The patch of target that this nanobody covers is mostly nonpolar, with a charged rim. It lies on a bacterial SnoaL-like domain-containing protein, where an alanine-rich helix ends near two phenylalanines and a proline-bearing loop. Neighboring strands add aliphatic side chains, and an aspartate, a glutamate and a lysine line one edge.

Target sequence: MSLALPHAISDYFAISNGADIANVKHCFTADAVVTDEGKTHKGHAAIEAWQRAAQAAFDYSVEPVQFLTEGHRVTVTSNVVGNFPGSPIVLKHAFDLVGDKINTLEII

Starting nanobody: QVQLQESGGGLVQAGGSLRLSCTTSGFDLSNTVISWFRQAPGEEREFVGAILTRFGSTDYADSVKGRFTISRDNAKNTFYLQMNSLKTEDTAVYYCAAKRNGYSTKAKDYDYWGQGTQVTVSS

A model of the two together, with the target as the first chain:
Amino acid sequence: MSLALPHAISDYFAISNGADIANVKHCFTADAVVTDEGKTHKGHAAIEAWQRAAQAAFDYSVEPVQFLTEGHRVTVTSNVVGNFPGSPIVLKHAFDLVGDKINTLEII
Amino acid sequence: QVQLQESGGGLVQAGGSLRLSCTTSGFDLSNTVISWFRQAPGEEREFVGAILTRFGSTDYADSVKGRFTISRDNAKNTFYLQMNSLKTEDTAVYYCAAKRNGYSTKAKDYDYWGQGTQVTVSS
């Protein structure tokens, strides 16, 4: 990865691209919340289930191309390439960190 | 009970516009493909367009590209088909349909269907 992303965020993108989903517990806080498609997923088990469902639904990869850091908030712009119409698309991932772990993630 | 219900069909002159609605209930829309199909008398159901809930991306049949737009109500489980520059060959019963996981333009791959709404375009 050529971007200097915080380690937890880089690890999340690795999971999104096929690394072991069990690693969620290493990059997300125990009470982390993911917001995607208007729904929230709280805690490691729910986040793992969310990631599994997304990967089962579509075959895609996520390529971070730039980011902006404002305090504890890191907003990453990514290219999403996959087996869906309109690919590639651009998505933004807005992360809030607590310590060295992701506490919130919102996909915009 | 999973339900899809179309509304907004009617009679419209060629060149005019019409907006169809598809209201979903009893349905988790995560990772879902919502599509519009249409069927003229004596023909098979024809793909019109789709929206993917996860990515927000859309796809359209070549025959409607540039004239039809699919959108979603942010706060609701309603999807719209905006039809502009209507032609007499757009006359058909329009259906909304839903499929979980994976993209397809083939009617046989869709699990849930509405009852259809008639659109008639007069010259």

All structures and binding effects described here are computed predictions, not measurements. Residues are numbered sequentially along each chain, without an antibody numbering scheme.

Of the binder's three recognition loops, CDR2 makes most of the starting contacts: its Leu52 and Phe55 lie against target Phe58 and Phe84, and its Arg54 pairs with target Asp36 and Glu37. CDR1 and CDR3 both reach target Ala57. Each mutant is made from, and compared with, the best binder so far, called the reference.

## Two sites in CDR3

Would the N101S, K106N mutant be preferred over the starting design? No, neither is predicted to bind better, so the starting design remains the reference.

Serine rests against target Ala57 just as Asn101 does, and binder position 106 has no lasting contact as either lysine or asparagine. Binder Val33 picks up target Phe58, without a net benefit.

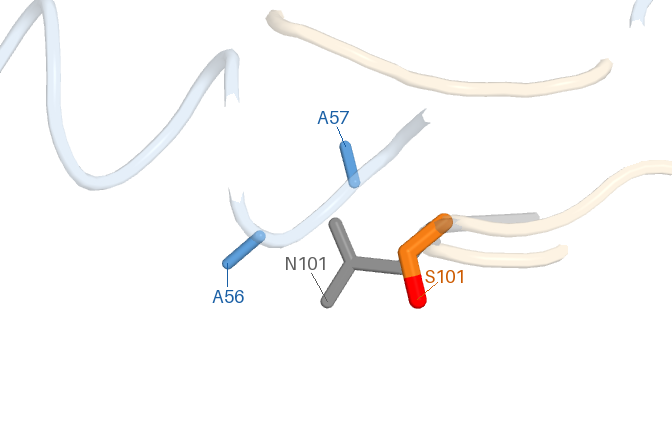
N101S beside target Ala56 and Ala57, with the old side chain in gray, the new one in orange and target residues in blue. Only one of the repeated predictions is pictured each time, with dashes for its possible hydrogen bonds; the text counts only contacts that most of the models share.

## Tyrosine at 31

Is it true that N31Y changes binding very little? No, predicted binding deteriorates, and the mutation is dropped.

In CDR1, Asn31 touches target Ala57 and makes a backbone hydrogen bond to target Glu37. The mutant cannot be placed reliably, so its contacts are unknown, but a large ring may be hard to fit so close to the helix.

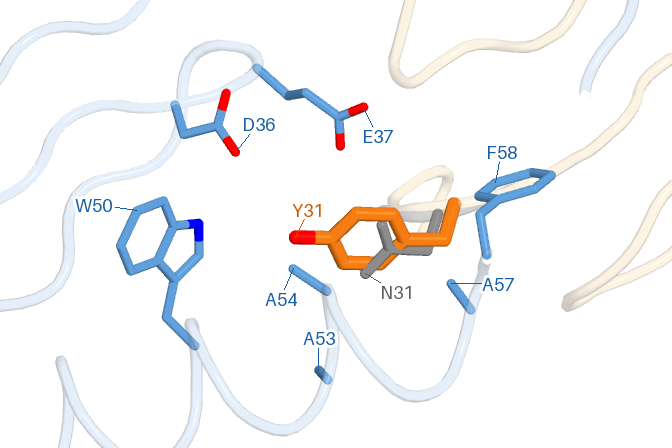
N31Y with nearby target residues, including Glu37, Trp50 and Ala57.

## Glutamine at 59

Should D59Q count as a downgrade? Yes, it is a predicted downgrade, and the reference stays.

The binder's Asp59, in CDR2, sits against target Pro85. Glutamine is longer and uncharged, and its position is uncertain. Contact with a proline does not by itself explain a preference for aspartate.

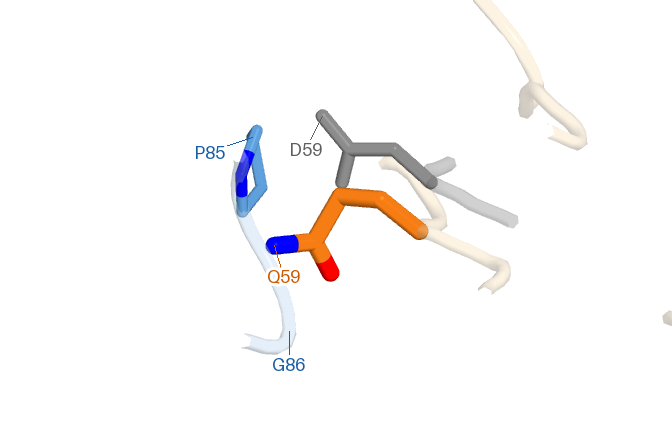
D59Q next to target Pro85 and Gly86.

## Larger side chains in CDR2

How do T53R and D59F alter the interaction? The modelled interaction is greatly diminished, and neither is kept.

Binder Thr53 hydrogen-bonds to target Glu37, while binder Asp59 meets target Pro85. Arginine near a glutamate looks attractive on paper, yet no dependable arrangement emerges. Added bulk at either site could be responsible.

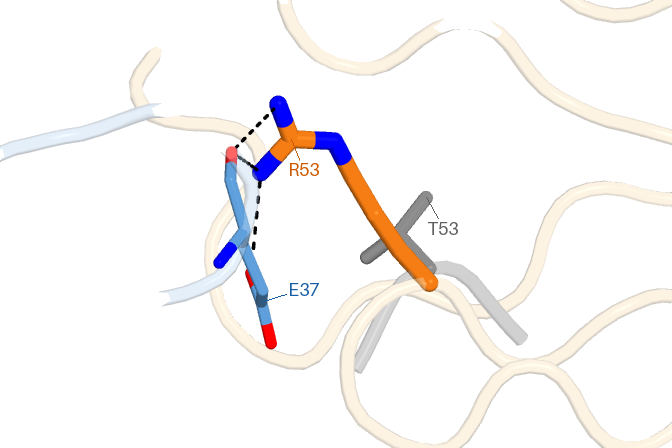
T53R alongside target Glu37.

## Proline at 52, serine at 58

What's the verdict on L52P with T58S? Unfavorable, with much weaker predicted binding, so both are discarded.

Binder Leu52 nestles among target Phe58, Phe84 and Pro85, whereas binder Thr58 only grazes that proline. The mutant's placement is unresolved. Proline plausibly removes central hydrophobic packing and distorts CDR2, though the serine may contribute too.

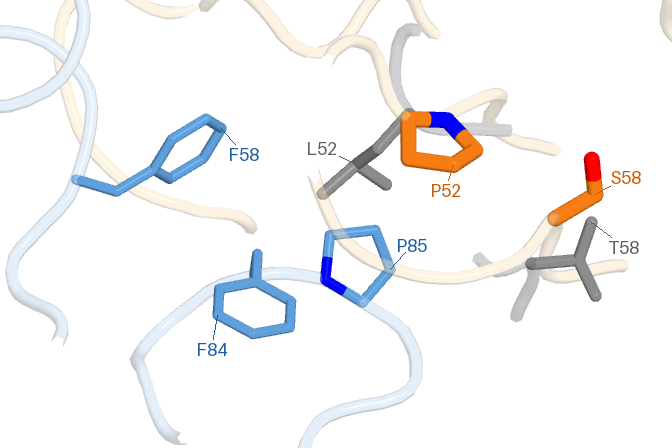
L52P and T58S with target Phe58, Phe84 and Pro85.

## Lysine at 53, tyrosine at 55

Would the T53K, F55Y mutant be preferred for engaging the target? Yes, it is predicted to bind better and becomes the reference.

Binder Phe55 contacts target Phe58, Tyr60, Phe84 and Ile89; the tyrosine lies against Ile89 and Leu91. Lys53 merely brushes target Glu37, giving up threonine's hydrogen bond, and binder Asn31 and Arg54 lose their bonds to that glutamate too. Meanwhile, binder Val33 gains target Phe58 and Pro85, and binder Ala50 also reaches Pro85. New nonpolar packing may outweigh the lost polar bonds, but neither mutation can be credited alone.

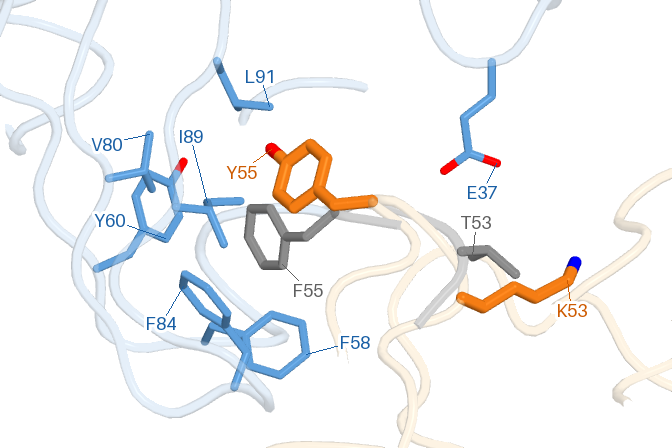
F55Y and T53K among target residues including Glu37, Phe58, Ile89 and Leu91.

## Lysine at 30, valine at 59

True or false: do S30K and D59V leave binding much as it is? False; computed binding deteriorates sharply, and the reference stands.

Ser30 in CDR1 lightly touches target Glu37 and Lys39, so a lysine there might be repelled by Lys39. Valine also replaces the binder aspartate beside target Pro85. Without a trustworthy model of this complex, either explanation remains open.

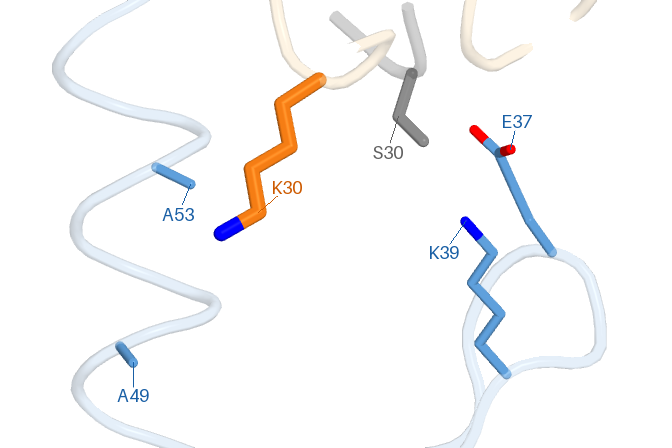
S30K, overlaid on the earlier design's pose, near target Glu37 and Lys39.

## Asparagine at 55, arginine at 101

Is Y55N with N101R a step down from the reference? Yes, a large predicted one, and the pair is set aside.

Binder Tyr55 covers target Ile89 and Leu91, and binder Asn101 touches target Ala57. Where the replacements sit is unclear. A small polar asparagine would probably cover those aliphatic residues poorly, although this mutant cannot separate that effect from the arginine's.

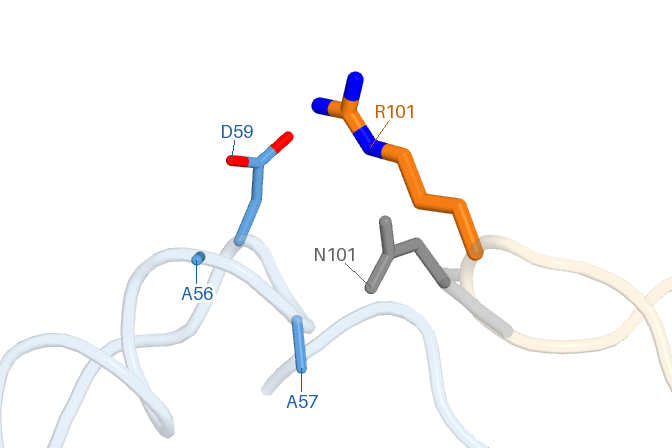
N101R, superimposed on the earlier pose, with target Ala56, Ala57 and Asp59.

## Glycine at 101, tyrosine at 107

What do N101G and A107Y do to the interaction? They leave it essentially unaltered in the prediction and are not adopted.

Glycine retains only a trace of Asn101's contact with target Ala57, and binder position 107 makes no steady contact before or after. Binder Ser30 gains a hydrogen bond to target Lys39, while binder Lys53 comes close to that same positive charge. These small changes may cancel.

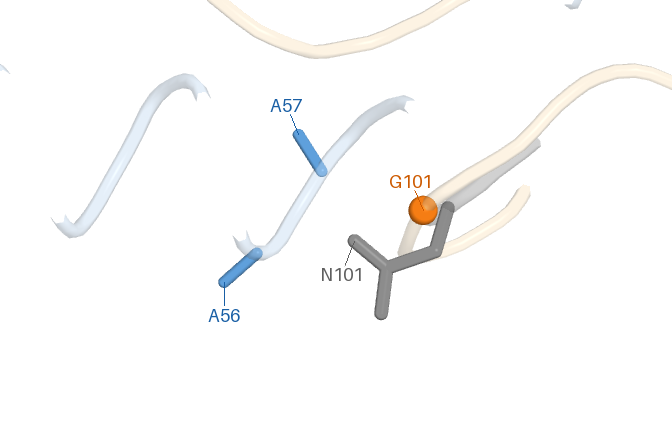
N101G beside target Ala56 and Ala57.

## Methionine at 33, glutamine at 102

What's the verdict on V33M plus G102Q? Unfavorable: binding is expected to be far weaker, so neither carries forward.

Binder Val33 fits against target Phe58 and Pro85, and binder Gly102 bonds backbone to backbone with target Ala57. Both sites look suited to compact residues. Longer side chains could crowd them, though the mutant yields no clear geometry to confirm it.

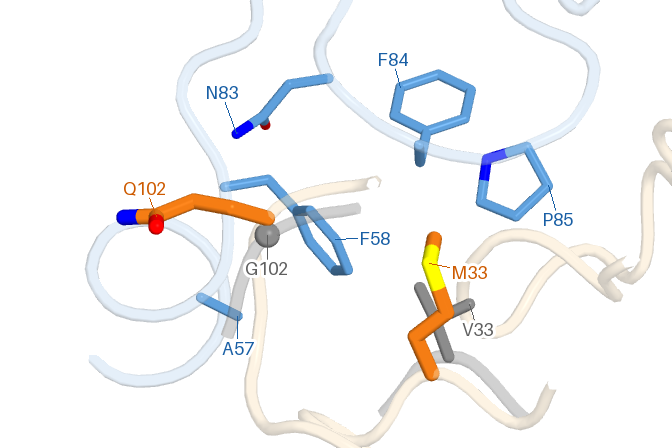
G102Q and V33M, laid onto the earlier pose, with target Ala57, Phe58 and Pro85.

## Arginine at 103

Would Y103R be preferred over the reference? No, the reference is predicted to bind far better and is retained.

Tyr103 in CDR3 leans on target Phe84 and Pro85. Aromatic rings offer a flat face that suits both phenylalanine and proline. The arginine cannot be located with confidence, but a flexible, charged chain is probably a poor substitute here.

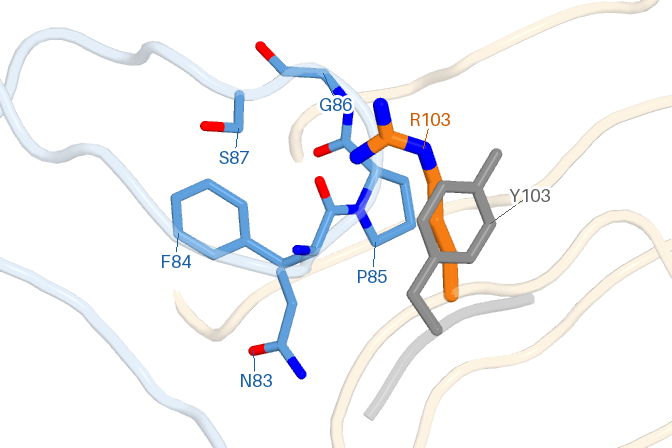
Y103R, overlaid on the earlier pose, along the target loop from Asn83 to Ser87.

## Arginine at 31

Is it true that N31R makes little difference? No, predicted binding falls steeply, and asparagine stays.

In this reference, binder Asn31 still rests on target Ala57. Arginine, like tyrosine earlier, leaves the docking uncertain. Two chemically different large residues faring poorly suggests that space is limited.

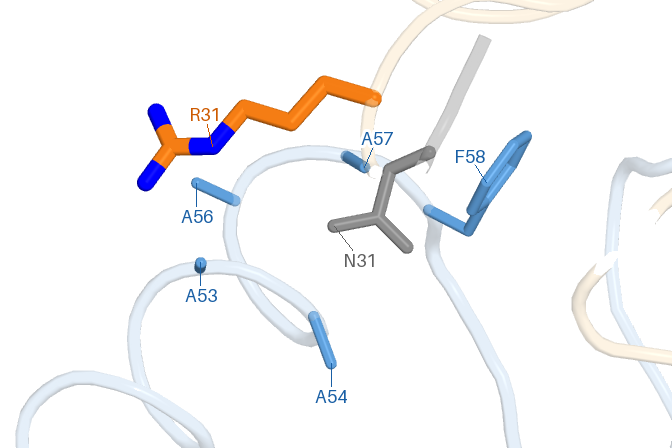
N31R, placed on the earlier pose, near target Ala53, Ala54 and Ala57.

## Tyrosine at 54, histidine at 59

Should R54Y with D59H be considered a downgrade? Yes, a severe one by the prediction, so the reference holds.

Binder Arg54 forms a salt bridge with target Asp36, which neutral tyrosine cannot reproduce. Histidine also changes a binder residue facing target Pro85. The new contacts are undetermined, and losing the charge pair may be only part of the cost.

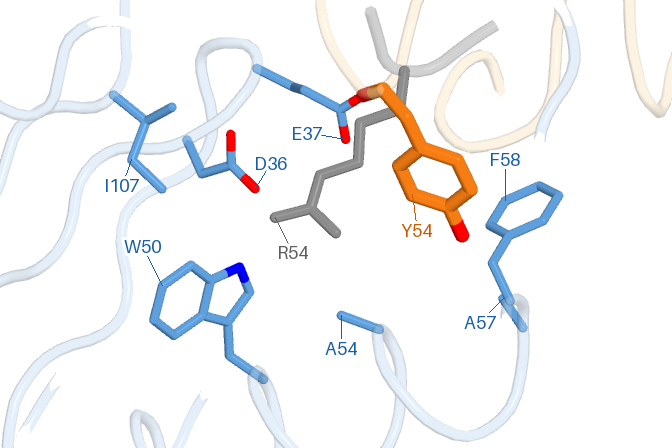
R54Y with target residues including Asp36, Glu37 and Trp50.

## Aspartate at 52, phenylalanine at 55

How do L52D and Y55F affect the interaction? The computed interaction is diminished, and both are left behind.

Binder Asp52 keeps leucine's contacts with target Phe84 and Pro85 but loses Phe58. The restored Phe55 adds target Val80 and Phe84 to Ile89 and Leu91. Elsewhere, binder Asp28 loses its salt bridge to target Lys39, binder Val33 leaves target Phe58, and binder Gly102 loses its backbone bond to target Ala57. Putting a charge into the hydrophobic center is the likelier cause, though it is not tested alone.

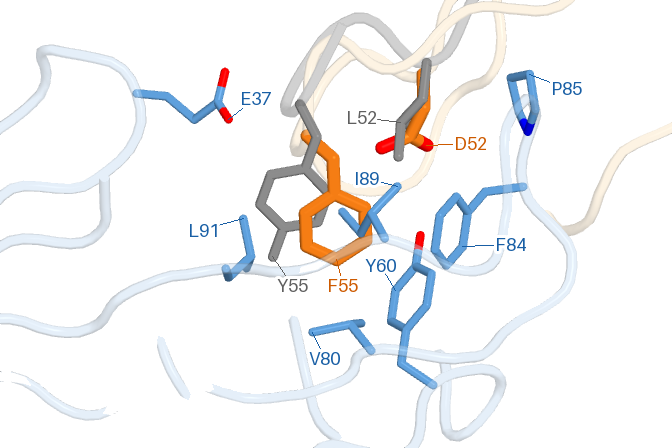
Y55F and L52D with target Val80, Phe84, Pro85, Ile89 and Leu91.

## Aspartate at 30

What's the verdict on S30D? Favorable: predicted binding improves, and this mutant becomes the reference.

Where binder Ser30 only skims target Glu37 and Lys39, aspartate settles against Lys39 and forms a salt bridge. Binder Tyr55 also gains contact with target Asp36 and Glu37, including a hydrogen bond to Asp36. This single mutation earns the credit, probably by supplying a complementary charge at the rim.

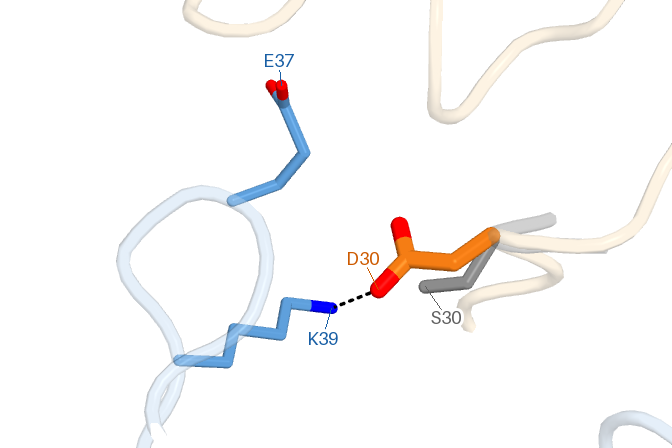
S30D beside target Glu37 and Lys39.

## Methionine at 52, arginine at 101

Would L52M with N101R be the better choice for engaging the target? Yes, it is predicted to bind better, and both mutations enter the reference.

Methionine, flexible and nonpolar, preserves leucine's contacts with target Phe58, Phe84 and Pro85. Binder Arg101 keeps asparagine's contact with target Ala57, adds packing and a hydrogen bond to the backbone at target Ala56, and forms a salt bridge with the target's Asp59. Binder Tyr103 gains a backbone bond with target Asn83.

The arginine's reach offers an appealing explanation, but the two contributions are not separated. Its presence here does suggest that Y55N was the main liability in the earlier pairing.

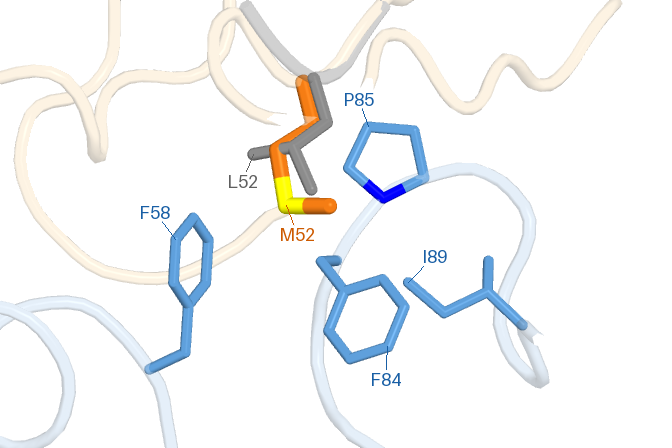
L52M among target Phe58, Phe84, Pro85 and Ile89.

## Serine at 50, phenylalanine at 54

Is it true that A50S and R54F hardly change binding? No, modelled binding deteriorates greatly, and neither is retained.

Binder Ala50 touches target Pro85, and binder Arg54 pairs with target Asp36. The mutant has no well-defined placement. Both aromatic replacements of Arg54 accompany large losses, pointing to a need for its charge, although each comes with a second mutation.

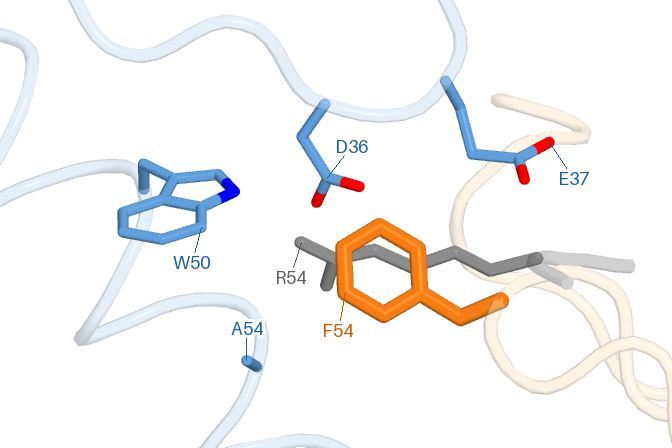
R54F, superimposed on the earlier pose, with target Asp36, Glu37, Trp50 and Ala54.

## Histidine at 57

Does S57H amount to a downgrade? Yes, a large predicted downgrade, so serine remains.

Ser57 in CDR2 hydrogen-bonds to the backbone of target Pro85. Histidine lies against target Ile89 instead, and neighboring binder Thr58 loses its backbone bond with target Gly86. The small hydroxyl side chain seems to let the two loops approach in a way the ring does not.

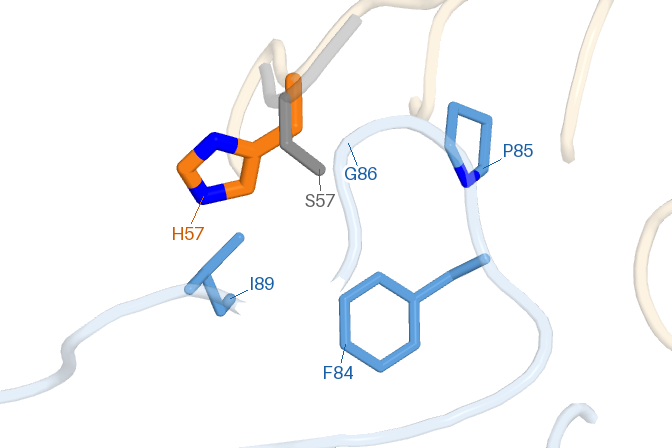
S57H with target Phe84, Pro85, Gly86 and Ile89.

## What this target wants

The best design carries S30D, L52M, T53K, F55Y and N101R. It is predicted to bind far better than the starting nanobody, and its interface is modelled with confidence.

Final nanobody: QVQLQESGGGLVQAGGSLRLSCTTSGFDLDNTVISWFRQAPGEEREFVGAIMKRYGSTDYADSVKGRFTISRDNAKNTFYLQMNSLKTEDTAVYYCAAKRRGYSTKAKDYDYWGQGTQVTVSS

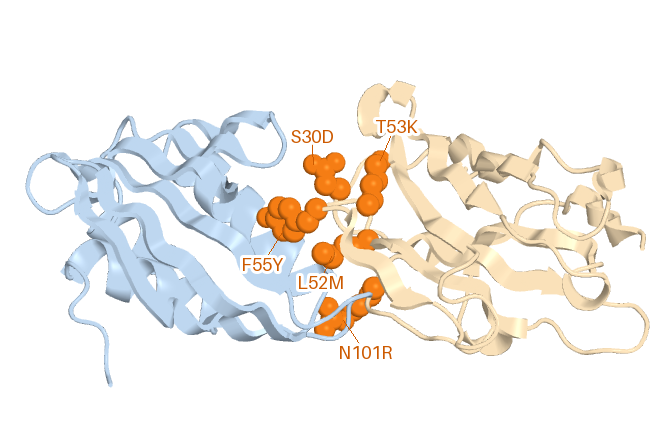
The final complex, with the target in pale blue, the binder in pale orange and side chains that differ from the start as orange spheres.

At the center, the predictions favor nonpolar cover for target Phe58, Phe84 and Pro85: methionine or leucine at binder position 52, an aromatic ring at 103, and compact Val33 and Ala50 alongside. They also favor a ring at binder position 55, where tyrosine ends up touching target Leu91 and Ile107 while hydrogen-bonding to Asp36.

Around that center, they favor complementary charges. Binder Asp30 pairs with target Lys39, binder Arg54 with target Asp36, binder Arg101 with target Asp59, and the binder's framework Arg72 with target Glu37.

Where the chains come close, the predictions favor keeping the binder's small residues: Asn31, Ser57, Asp59 and probably Gly102. Single mutations argue against enlarging 31 or 57, putting glutamine at 59, or trading the ring at 103 for arginine. Paired mutations argue, less directly, against proline or aspartate at 52, an aromatic residue at 54, and a small polar one at 55.